User: The target is the sulfurtransferase complex subunit TusB from Gammaproteobacteria, and the binder is a nanobody.

Target: MTTLYLLNRRHTAGQLTDLLAAGDTVVLCGDAVQCWQQHWPRQVSVHVLSEDALARNLTAPATQAGIDYPELVQLCGSHARVIAW

Starting design: DVQLQESGGGSVQAGGSLTLSCTASGLVSNILIMGWYRQAPGKERELIATIILEDMIYYKDSVQGRFIITRDNTGDNTKSTVTLQMNRLKPEDTAVYYCNTVRSDNGKQTWGQGTRVTVSS

Predicted complex (target, then binder):
């Protein structure tokens, strides 16, 4: 079972990494876009919502790991479940 | 499963307004995403507005400031309605508009049958 996690809070990012399994995806939204450089497991895909990163002047994550809303919708549809973290 | 019923649409002159509505029934408590796509003749279907969860709202740049998406659930959670208020319509908004839902528990998408909108100059 693959899970996509929508993470919108910085404070809980460390707790999430303990729950991640191979094939899971993390999408960083809102203030959590600031966590894009934290240590994430190698077998997990990590994306940043570009709109939120750019709103916070975080150009590098928007360029290197960014997805837009159409991509986020498609990504949600390709996972077995989606959890708001 | 989720069943969708679209309403609204039709023909309007440029500058006019229309409201599209899409009511989901069935397993609506699991609907993560509700949104609107459109497909103009000879073009690919494109996402124009969506609500993810209850507070992540997206608009395509070409409709930003003119279109308003809202979602309302009935108090007993048997129906969810997404509405697209379309203001200051332009001929380039002419398309078939499709309601879309995505379930959180399995990622399955459900599509409406399409609602034609024609904007004449």
């Amino acid at each position: 079972m693959t899970t996509l996690y929508l993470l919108n809070r910085r404070h809980t990012a460390g707790q999430l990494t303990d729950l991640l399994a191979a094939g899971d995806t993390v999408v960083l939204c809102g203030d959590a876009v600031q966590c894009w450089q934290q240590h994430w497991p190698r077998q997990v895909s990590v994306h940043v919502l570009s709109e939120d990163a750019l709103a916070r002047n975080l150009t590098a994550p928007a360029t290197q790991a960014g997805i837009d809303y159409p991509e986020l919708v498609q990504l949600c549809g390709s996972h077995a479940r989606v959890i708001a973290w | 499963d989720v069943q969708l019923q679209e309403s609204g649409g039709g023909s309007v002159q440029a500058g006019g307004s229309l409201t599209l509505s899409c009511t989901a029934s069935g397993l609506v408590s699991n609907i993560l995403i509700m949104g609107w796509y459109r497909q103009a003749p000879g073009k690919e279907r494109e996402l124009i507005a969506t609500i993810i969860l209850e507070d992540m709202i997206y608009y395509k740049d070409s409709v930003q400031g003119r279109f308003i998406i809202t979602r309302d659930n009935t108090g007993d959670n048997t129906k969810s309605t997404v509405t697209l208020q379309m203001n200051r319509l332009k001929p380039e908004d002419t398309a078939v508009y499709y309601c879309n839902t995505v379930r959180s528990d399995n990622g399955k998408q459900t599509w409406g049958q399409g609602t034609r909108v024609t904007v004449s100059s």

How does the design sit?

Advisor: Every structure and binding outcome here is computed, with nothing measured. Numbering runs sequentially along each chain, without an antibody scheme.

The binder's CDR2 residues Ile52, Met56 and Tyr58 surround the target's helical Tyr69, also reaching Leu72, Cys29 and Pro70, respectively. Framework Leu47 meets target Pro70, and CDR2 Leu53 meets target Ala84. In CDR1, Leu32 and Ile33 cover target Val73, Cys76 and Val82. In CDR3, Ser104 and Asn106 form backbone hydrogen bonds with target Val82 and Ala80. This design is our first reference, the best so far against which each mutant is compared.

User: Is the binder mutation Tyr58 to His tolerated without loss of affinity?

Advisor: No, predicted affinity falls. Tyr58 lies against target Tyr69 and Pro70, whereas the mutant has no reliable pose. A smaller, more polar ring probably covers that patch less well.

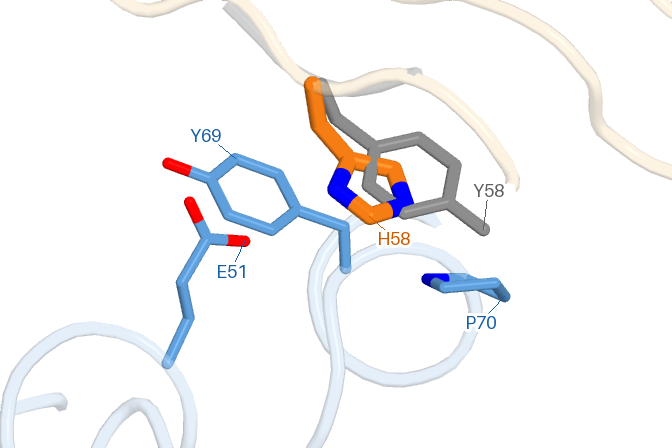
Tyr58 to His on the reference pose near Tyr69 and Pro70, with the old side chain gray, the new one orange and target residues blue. Each close-up shows one of several predicted models, with close polar atoms joined by dashes; the text goes by what most predictions agree on, which may be fewer bonds.

User: What's the binding outcome of Ile52 to His?

Advisor: A large predicted reduction. Ile52 nestles against target Tyr69 and Leu72, and with histidine the binder cannot be placed confidently. A polar ring likely suits this greasy spot poorly.

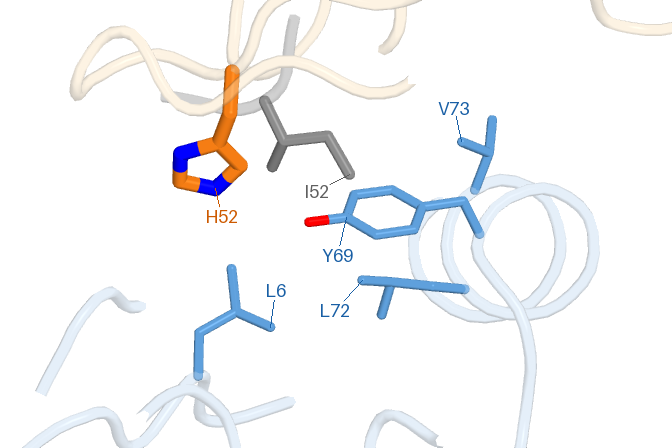
Ile52 to His on the reference pose, near target Tyr69 and Leu72.

User: Is the mutant with Tyr58 to Trp, Ser104 to Gly and Lys108 to Glu worth pursuing?

Advisor: Yes, it is predicted to bind better and becomes the reference. Trp58 keeps target Tyr69 and Pro70, perhaps covering them more broadly. Gly104 keeps the backbone bond to target Val82, and CDR3 position 108 has no steady contact either way. This mutant alone cannot apportion the credit.

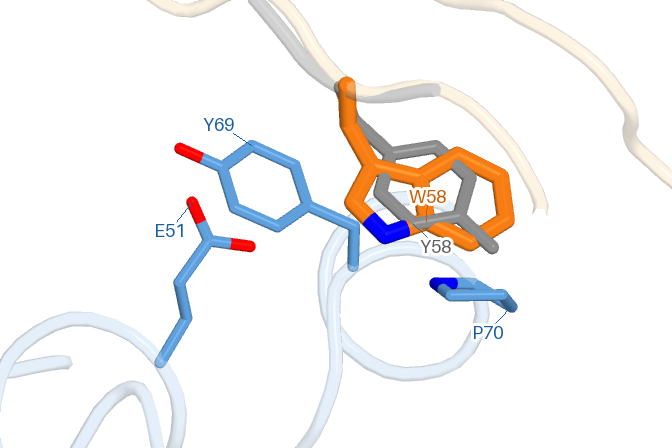
Tyr58 to Trp beside target Tyr69 and Pro70.

User: Were the binder to carry Ile33 to Asp, Leu53 to Gly and Trp58 to Phe, how would it fare?

Advisor: Likely far worse than the reference, with no dependable pose. Asp33 brings charge to where isoleucine meets target Val73 and Cys76. Gly53 removes the side chain touching target Leu6 and Ala84, and Phe58 shrinks the ring. Any of these could contribute.

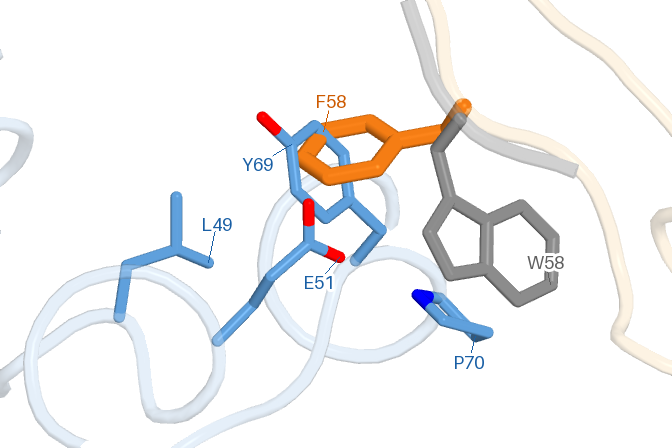
Trp58 to Phe on the reference pose, near target Tyr69 and Pro70.

User: State how Ile52 to Val, Val102 to Ile, Gly104 to Ser and Asp105 to Asn together alter the interaction.

Advisor: Its predicted strength is about the same, so the reference stays. Val52 retains target Tyr69 and Leu72. In CDR3, Ile102 reaches target Cys76, where valine only grazes Gly77, and the backbone bond to target Val82 shifts from position 104 to Asn105. Binder Leu32 and Leu53 lose target Cys76 and Ala84, so gains and losses may cancel.

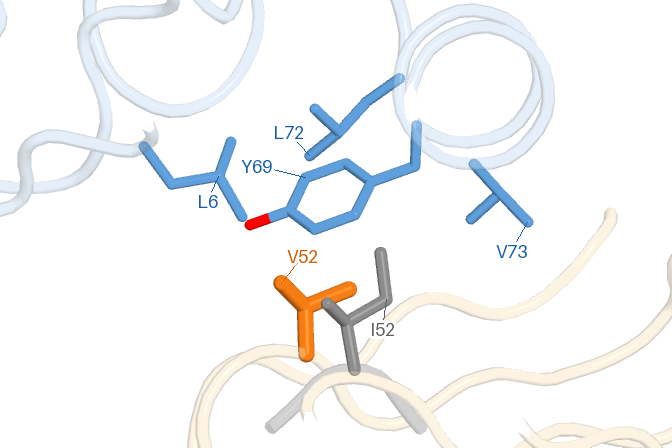
Ile52 to Val beside target Tyr69 and Leu72.

User: Does affinity hold up with Met56 to Tyr?

Advisor: No, predicted affinity drops sharply. Tyr56 keeps methionine's partners, target Cys29 and Tyr69, and even adds a hydrogen bond to target Asn8. These contacts don't explain the loss, though a rigid ring may fit less comfortably than flexible methionine.

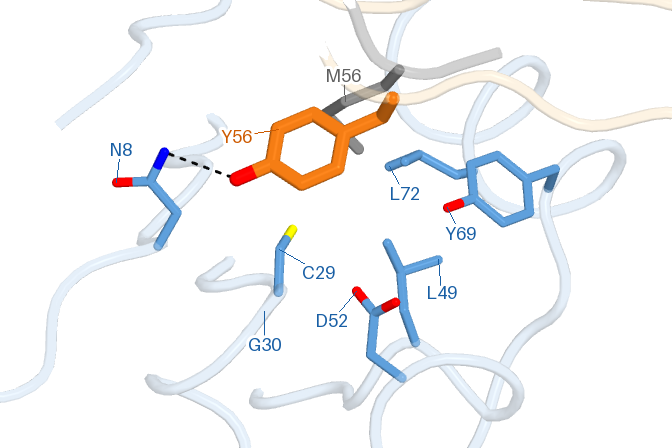
Met56 to Tyr among target Asn8, Cys29 and Tyr69.

User: What's the binding outcome of Leu32 to Trp, Thr50 to Val, Ile52 to Leu and Leu53 to Glu?

Advisor: A steep predicted decline, with no trustworthy pose. Trp32 adds bulk by target Cys76 and Val82, and Glu53 brings charge to Leu6 and Ala84. The subtler CDR2 changes at 50 and 52 reshape side chains near target Tyr69. Crowding or buried charge is plausible, but neither is isolated.

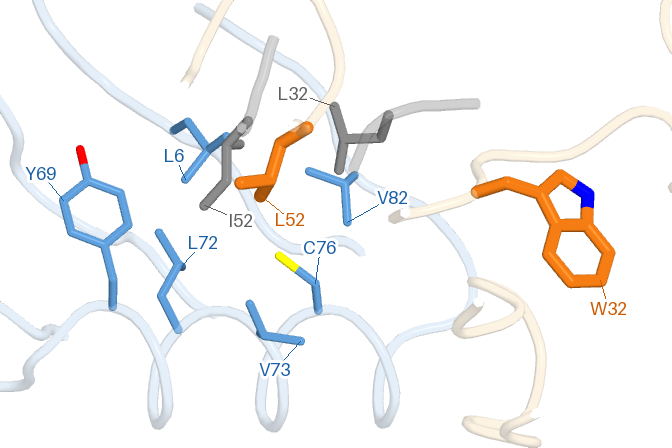
Ile52 to Leu and Leu32 to Trp on the reference pose, near target Tyr69, Leu72, Cys76 and Val82.

User: Is Val102 to Phe worth pursuing for binding?

Advisor: Yes, it is predicted to bind far better and becomes the reference. Valine only brushes target Gly77, while phenylalanine spreads over Cys76, Gly77 and Val82. Glycine has no side chain, which probably lets the ring lie close to the helix. Binder Gly107 gains a backbone bond to target Ala80 and Leu47 reaches Val73, although Leu32 and Ile33 give up target Cys76 and Val73, respectively.

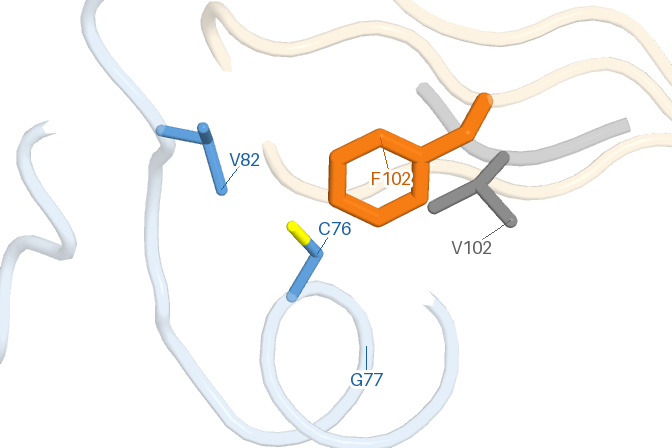
Val102 to Phe beside target Cys76, Gly77 and Val82.

User: With Ile52 to Val, Gly104 to Tyr, Asp105 to Arg and Asn106 to Thr, how would the binder fare?

Advisor: Likely far worse than the reference. Val52 holds its contacts, and positions 105 and 106 remain peripheral. Tyr104 leans on target Val82 but loses the backbone bond, and binder Gly107 loses its bond to target Ala80. Disrupted backbone pairing is a likely cause.

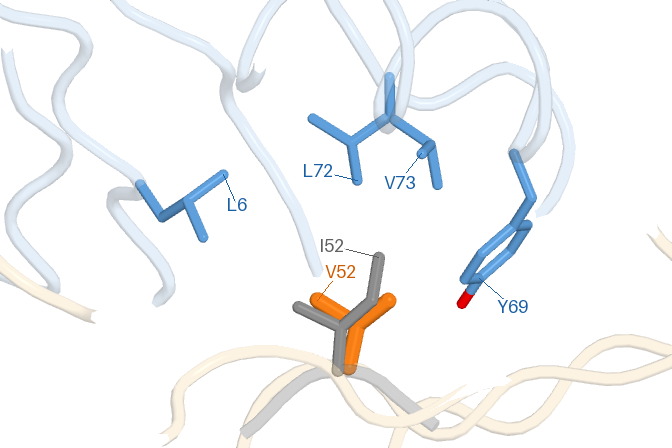
Ile52 to Val next to target Tyr69 and Leu72.

User: State how Asp105 to Glu alters the interaction.

Advisor: It is essentially unaltered in the prediction, and the reference stands. Both acids skim target Ala80 and Arg81, and glutamate's extra length adds only a faint touch on Val82.

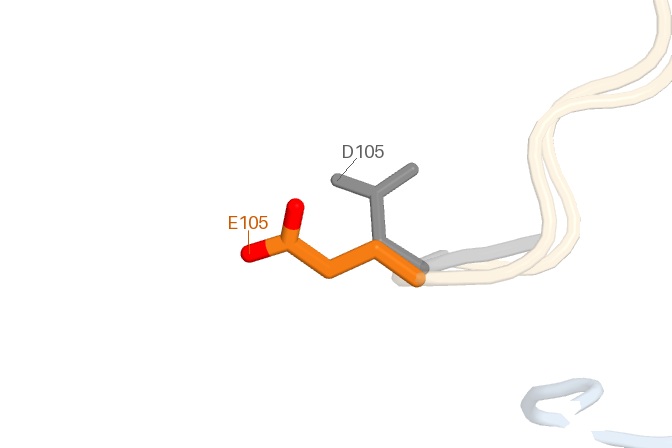
Asp105 to Glu, with no target residue close enough to draw.

User: Is Arg103 to Asp tolerated without loss of affinity?

Advisor: Yes, predicted affinity is about unchanged, so the reference stays. Neither side chain at this CDR3 position steadily contacts the target, which may be why reversing the charge matters little. Binder Leu53 loses target Leu6 without evident cost.

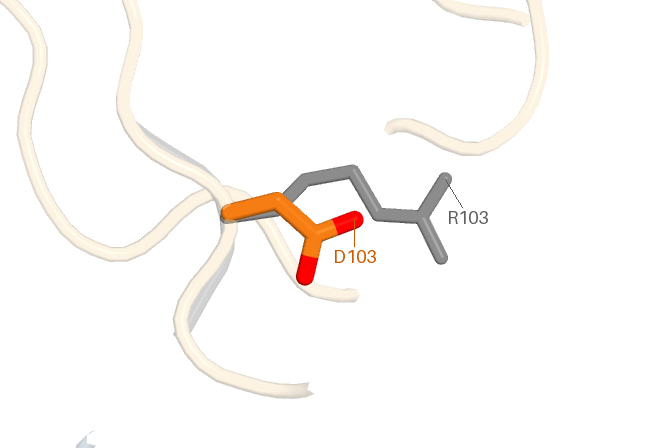
Arg103 to Asp, with no target residue near enough to show.

User: What's the binding outcome of Thr50 to Trp?

Advisor: A large predicted reduction. Thr50 lightly touches target Tyr69 and Val73, and the mutant yields no credible pose. There is probably too little room here for an indole, so a light contact need not mean spare space.

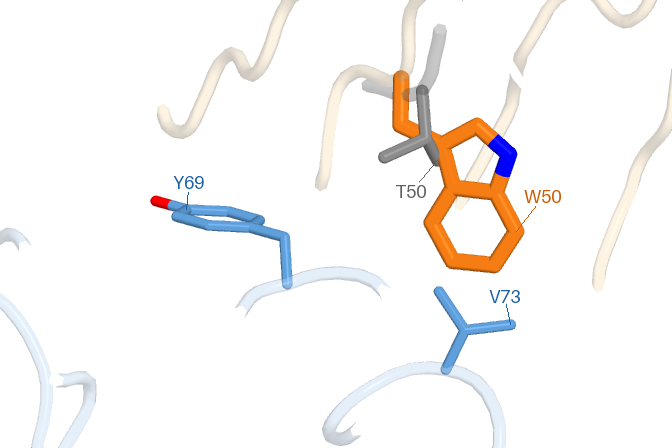
Thr50 to Trp on the reference pose, near target Tyr69 and Val73.

User: Is the mutant with Arg103 to Asp, Asp105 to Glu, Asn106 to Arg and Gln109 to Asn worth pursuing?

Advisor: Yes, it is predicted to bind better and is the new reference. Asp103 stays clear of the target and Glu105 stays peripheral. Arg106 and Asn109 graze target Ala80 and Gly77, as their predecessors do, so the contacts don't explain the gain. The first two mutations are neutral alone, pointing to the other two or to the combination.

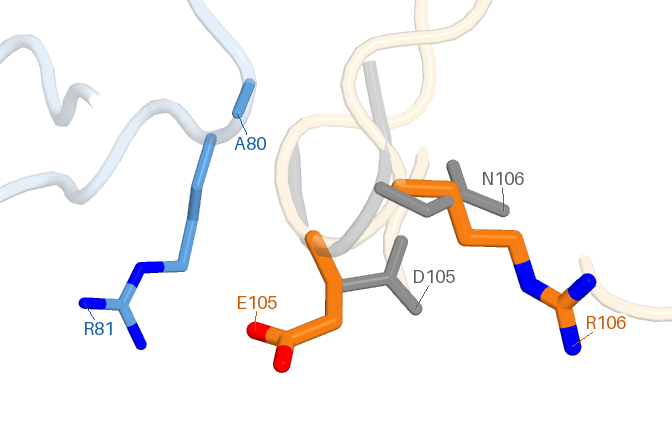
Asp105 to Glu and Asn106 to Arg near target Ala80 and Arg81.

User: Were the binder to carry Trp58 to Tyr, Gly104 to Ser and Glu108 to Lys, how would it fare?

Advisor: Likely worse than the reference. Tyr58 still meets target Tyr69 and Pro70, Ser104 keeps the backbone bond while adding contact with target Val82, and Lys108 has no steady partner. Undoing the earlier trio supports its value as a set, without singling out a member.

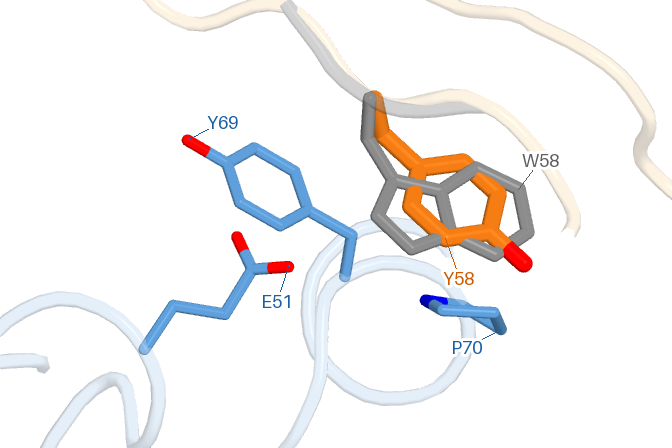
Trp58 to Tyr beside target Tyr69 and Pro70.

User: State how Ile57 to Val, Arg106 to His and Gly107 to Arg alter the interaction.

Advisor: The predicted interaction is greatly diminished. CDR2 position 57 remains marginal near target Tyr69, and His106 loses the light touch on Ala80. Arg107 rests against target Ala80 but forfeits glycine's backbone bond. That bond may matter most, though the mutations aren't separated.

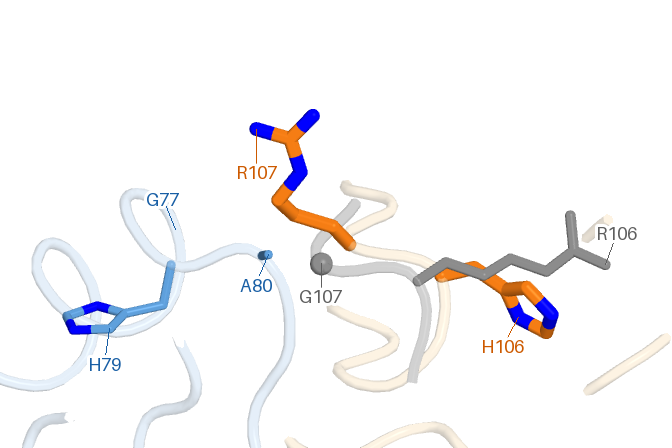
Gly107 to Arg and Arg106 to His near target Gly77, His79 and Ala80.

User: Are Ile52 to Phe, Leu53 to Ile, Ile57 to Gln and Glu105 to Leu tolerated together?

Advisor: No, predicted affinity falls heavily and the pose becomes uncertain. Phe52 may crowd target Tyr69 and Leu72, while Ile53 changes the branching against Ala84. Positions 57 and 105 make only glancing contacts in the reference, so they seem less likely causes.

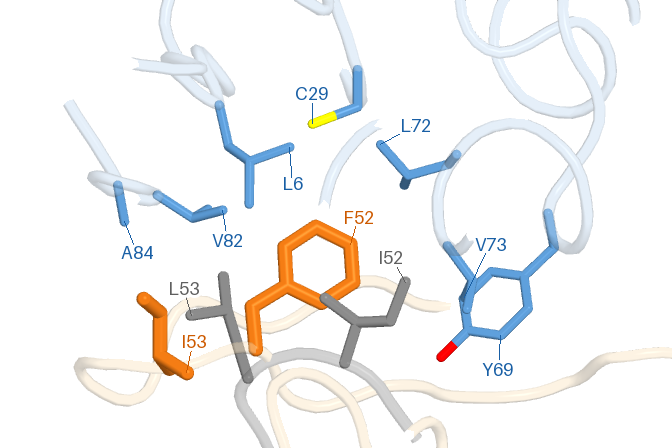
Ile52 to Phe and Leu53 to Ile on the reference pose, near target Tyr69, Leu72 and Ala84.

User: What's the binding outcome of Phe102 to Gly?

Advisor: A predicted reduction. The ring's coverage of target Cys76, Gly77 and Val82 dwindles to faint contact, and binder Gly104 loses its backbone bond. Binder Leu32 picks up target Ile83 and Ala84, apparently without compensating. The ring may both cover the patch and steady CDR3.

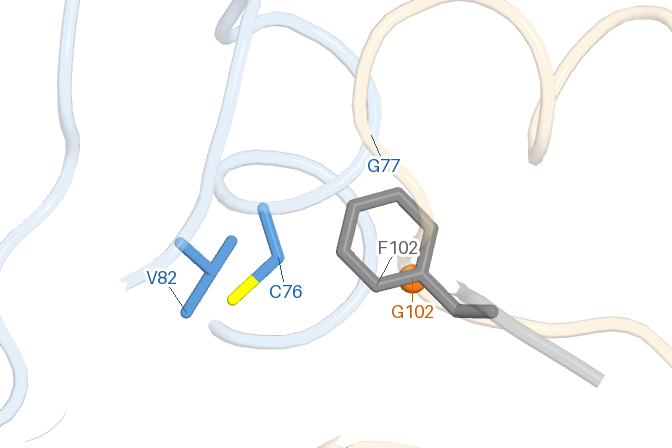
Phe102 to Gly beside target Cys76, Gly77 and Val82.

User: Is Asn109 to Leu worth pursuing for binding?

Advisor: No, it is predicted to bind worse. Asparagine brushes target Gly77, while leucine finds no steady contact. So small a contact explains little, but this edge may prefer a polar residue.

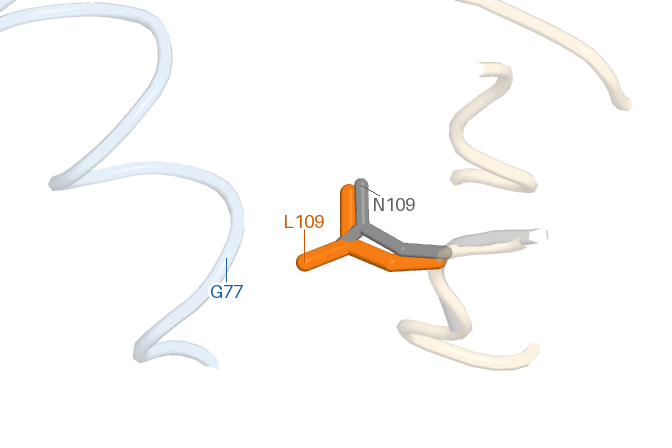
Asn109 to Leu near target Gly77.

User: With Gly104 to Ser alone, how would the binder fare?

Advisor: Likely worse than the reference. Serine keeps the backbone bond and adds contact with target Val82, and binder Leu32 gains target Leu6, so lost contacts aren't the explanation. Glycine may allow a more comfortable loop shape, which could account for part of the earlier trio's benefit.

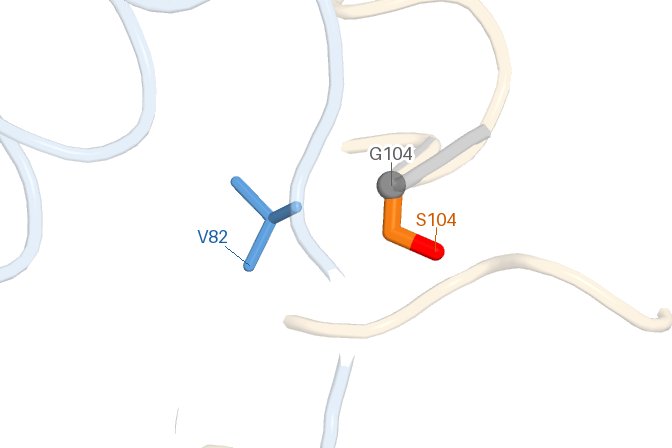
Gly104 to Ser beside target Val82.

User: Which design is best overall, and what does this target want?

Advisor: The last reference, which is predicted to bind far better than the start and has a confidently modelled interface. It carries Trp58, Phe102, Asp103, Gly104, Glu105, Arg106, Glu108 and Asn109.

Final design: DVQLQESGGGSVQAGGSLTLSCTASGLVSNILIMGWYRQAPGKERELIATIILEDMIWYKDSVQGRFIITRDNTGDNTKSTVTLQMNRLKPEDTAVYYCNTFDGERGENTWGQGTRVTVSS

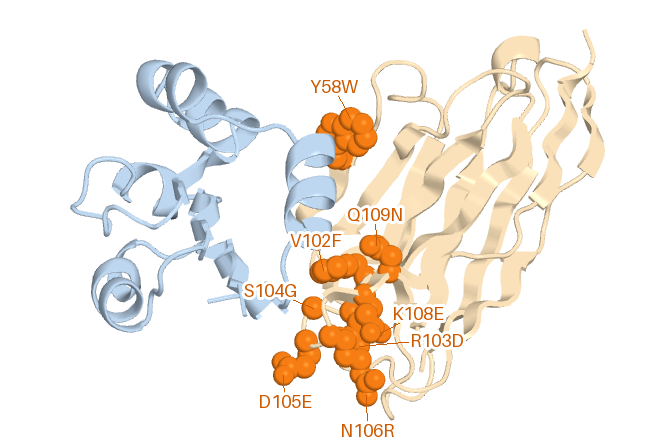
The final complex, with the target pale blue, the binder pale orange and side chains that differ from the start as orange spheres.

The predictions favor close-fitting hydrophobic side chains around target Tyr69, Pro70 and Leu72: a small branched residue at binder position 52, methionine at 56 and a large aromatic at 58. Binder Leu32, Ile33, Leu47 and Leu53 complete the nonpolar surface. The clearest single gain is Phe102 over target Cys76, Gly77 and Val82. Beside it, the predictions favor glycines at 104 and 107, whose backbones bond to target Val82 and Ala80. Binder positions 103 and 105 accept the single changes tried, while 109 does better with asparagine than leucine.

The predictions disfavor histidine at binder 52 or 58, tryptophan at 50 and tyrosine at 56. Less certainly, since these appear only in combinations, they argue against acids at 33 or 53 and against bulky side chains at 104 or 107 that trade backbone pairing for extra contact.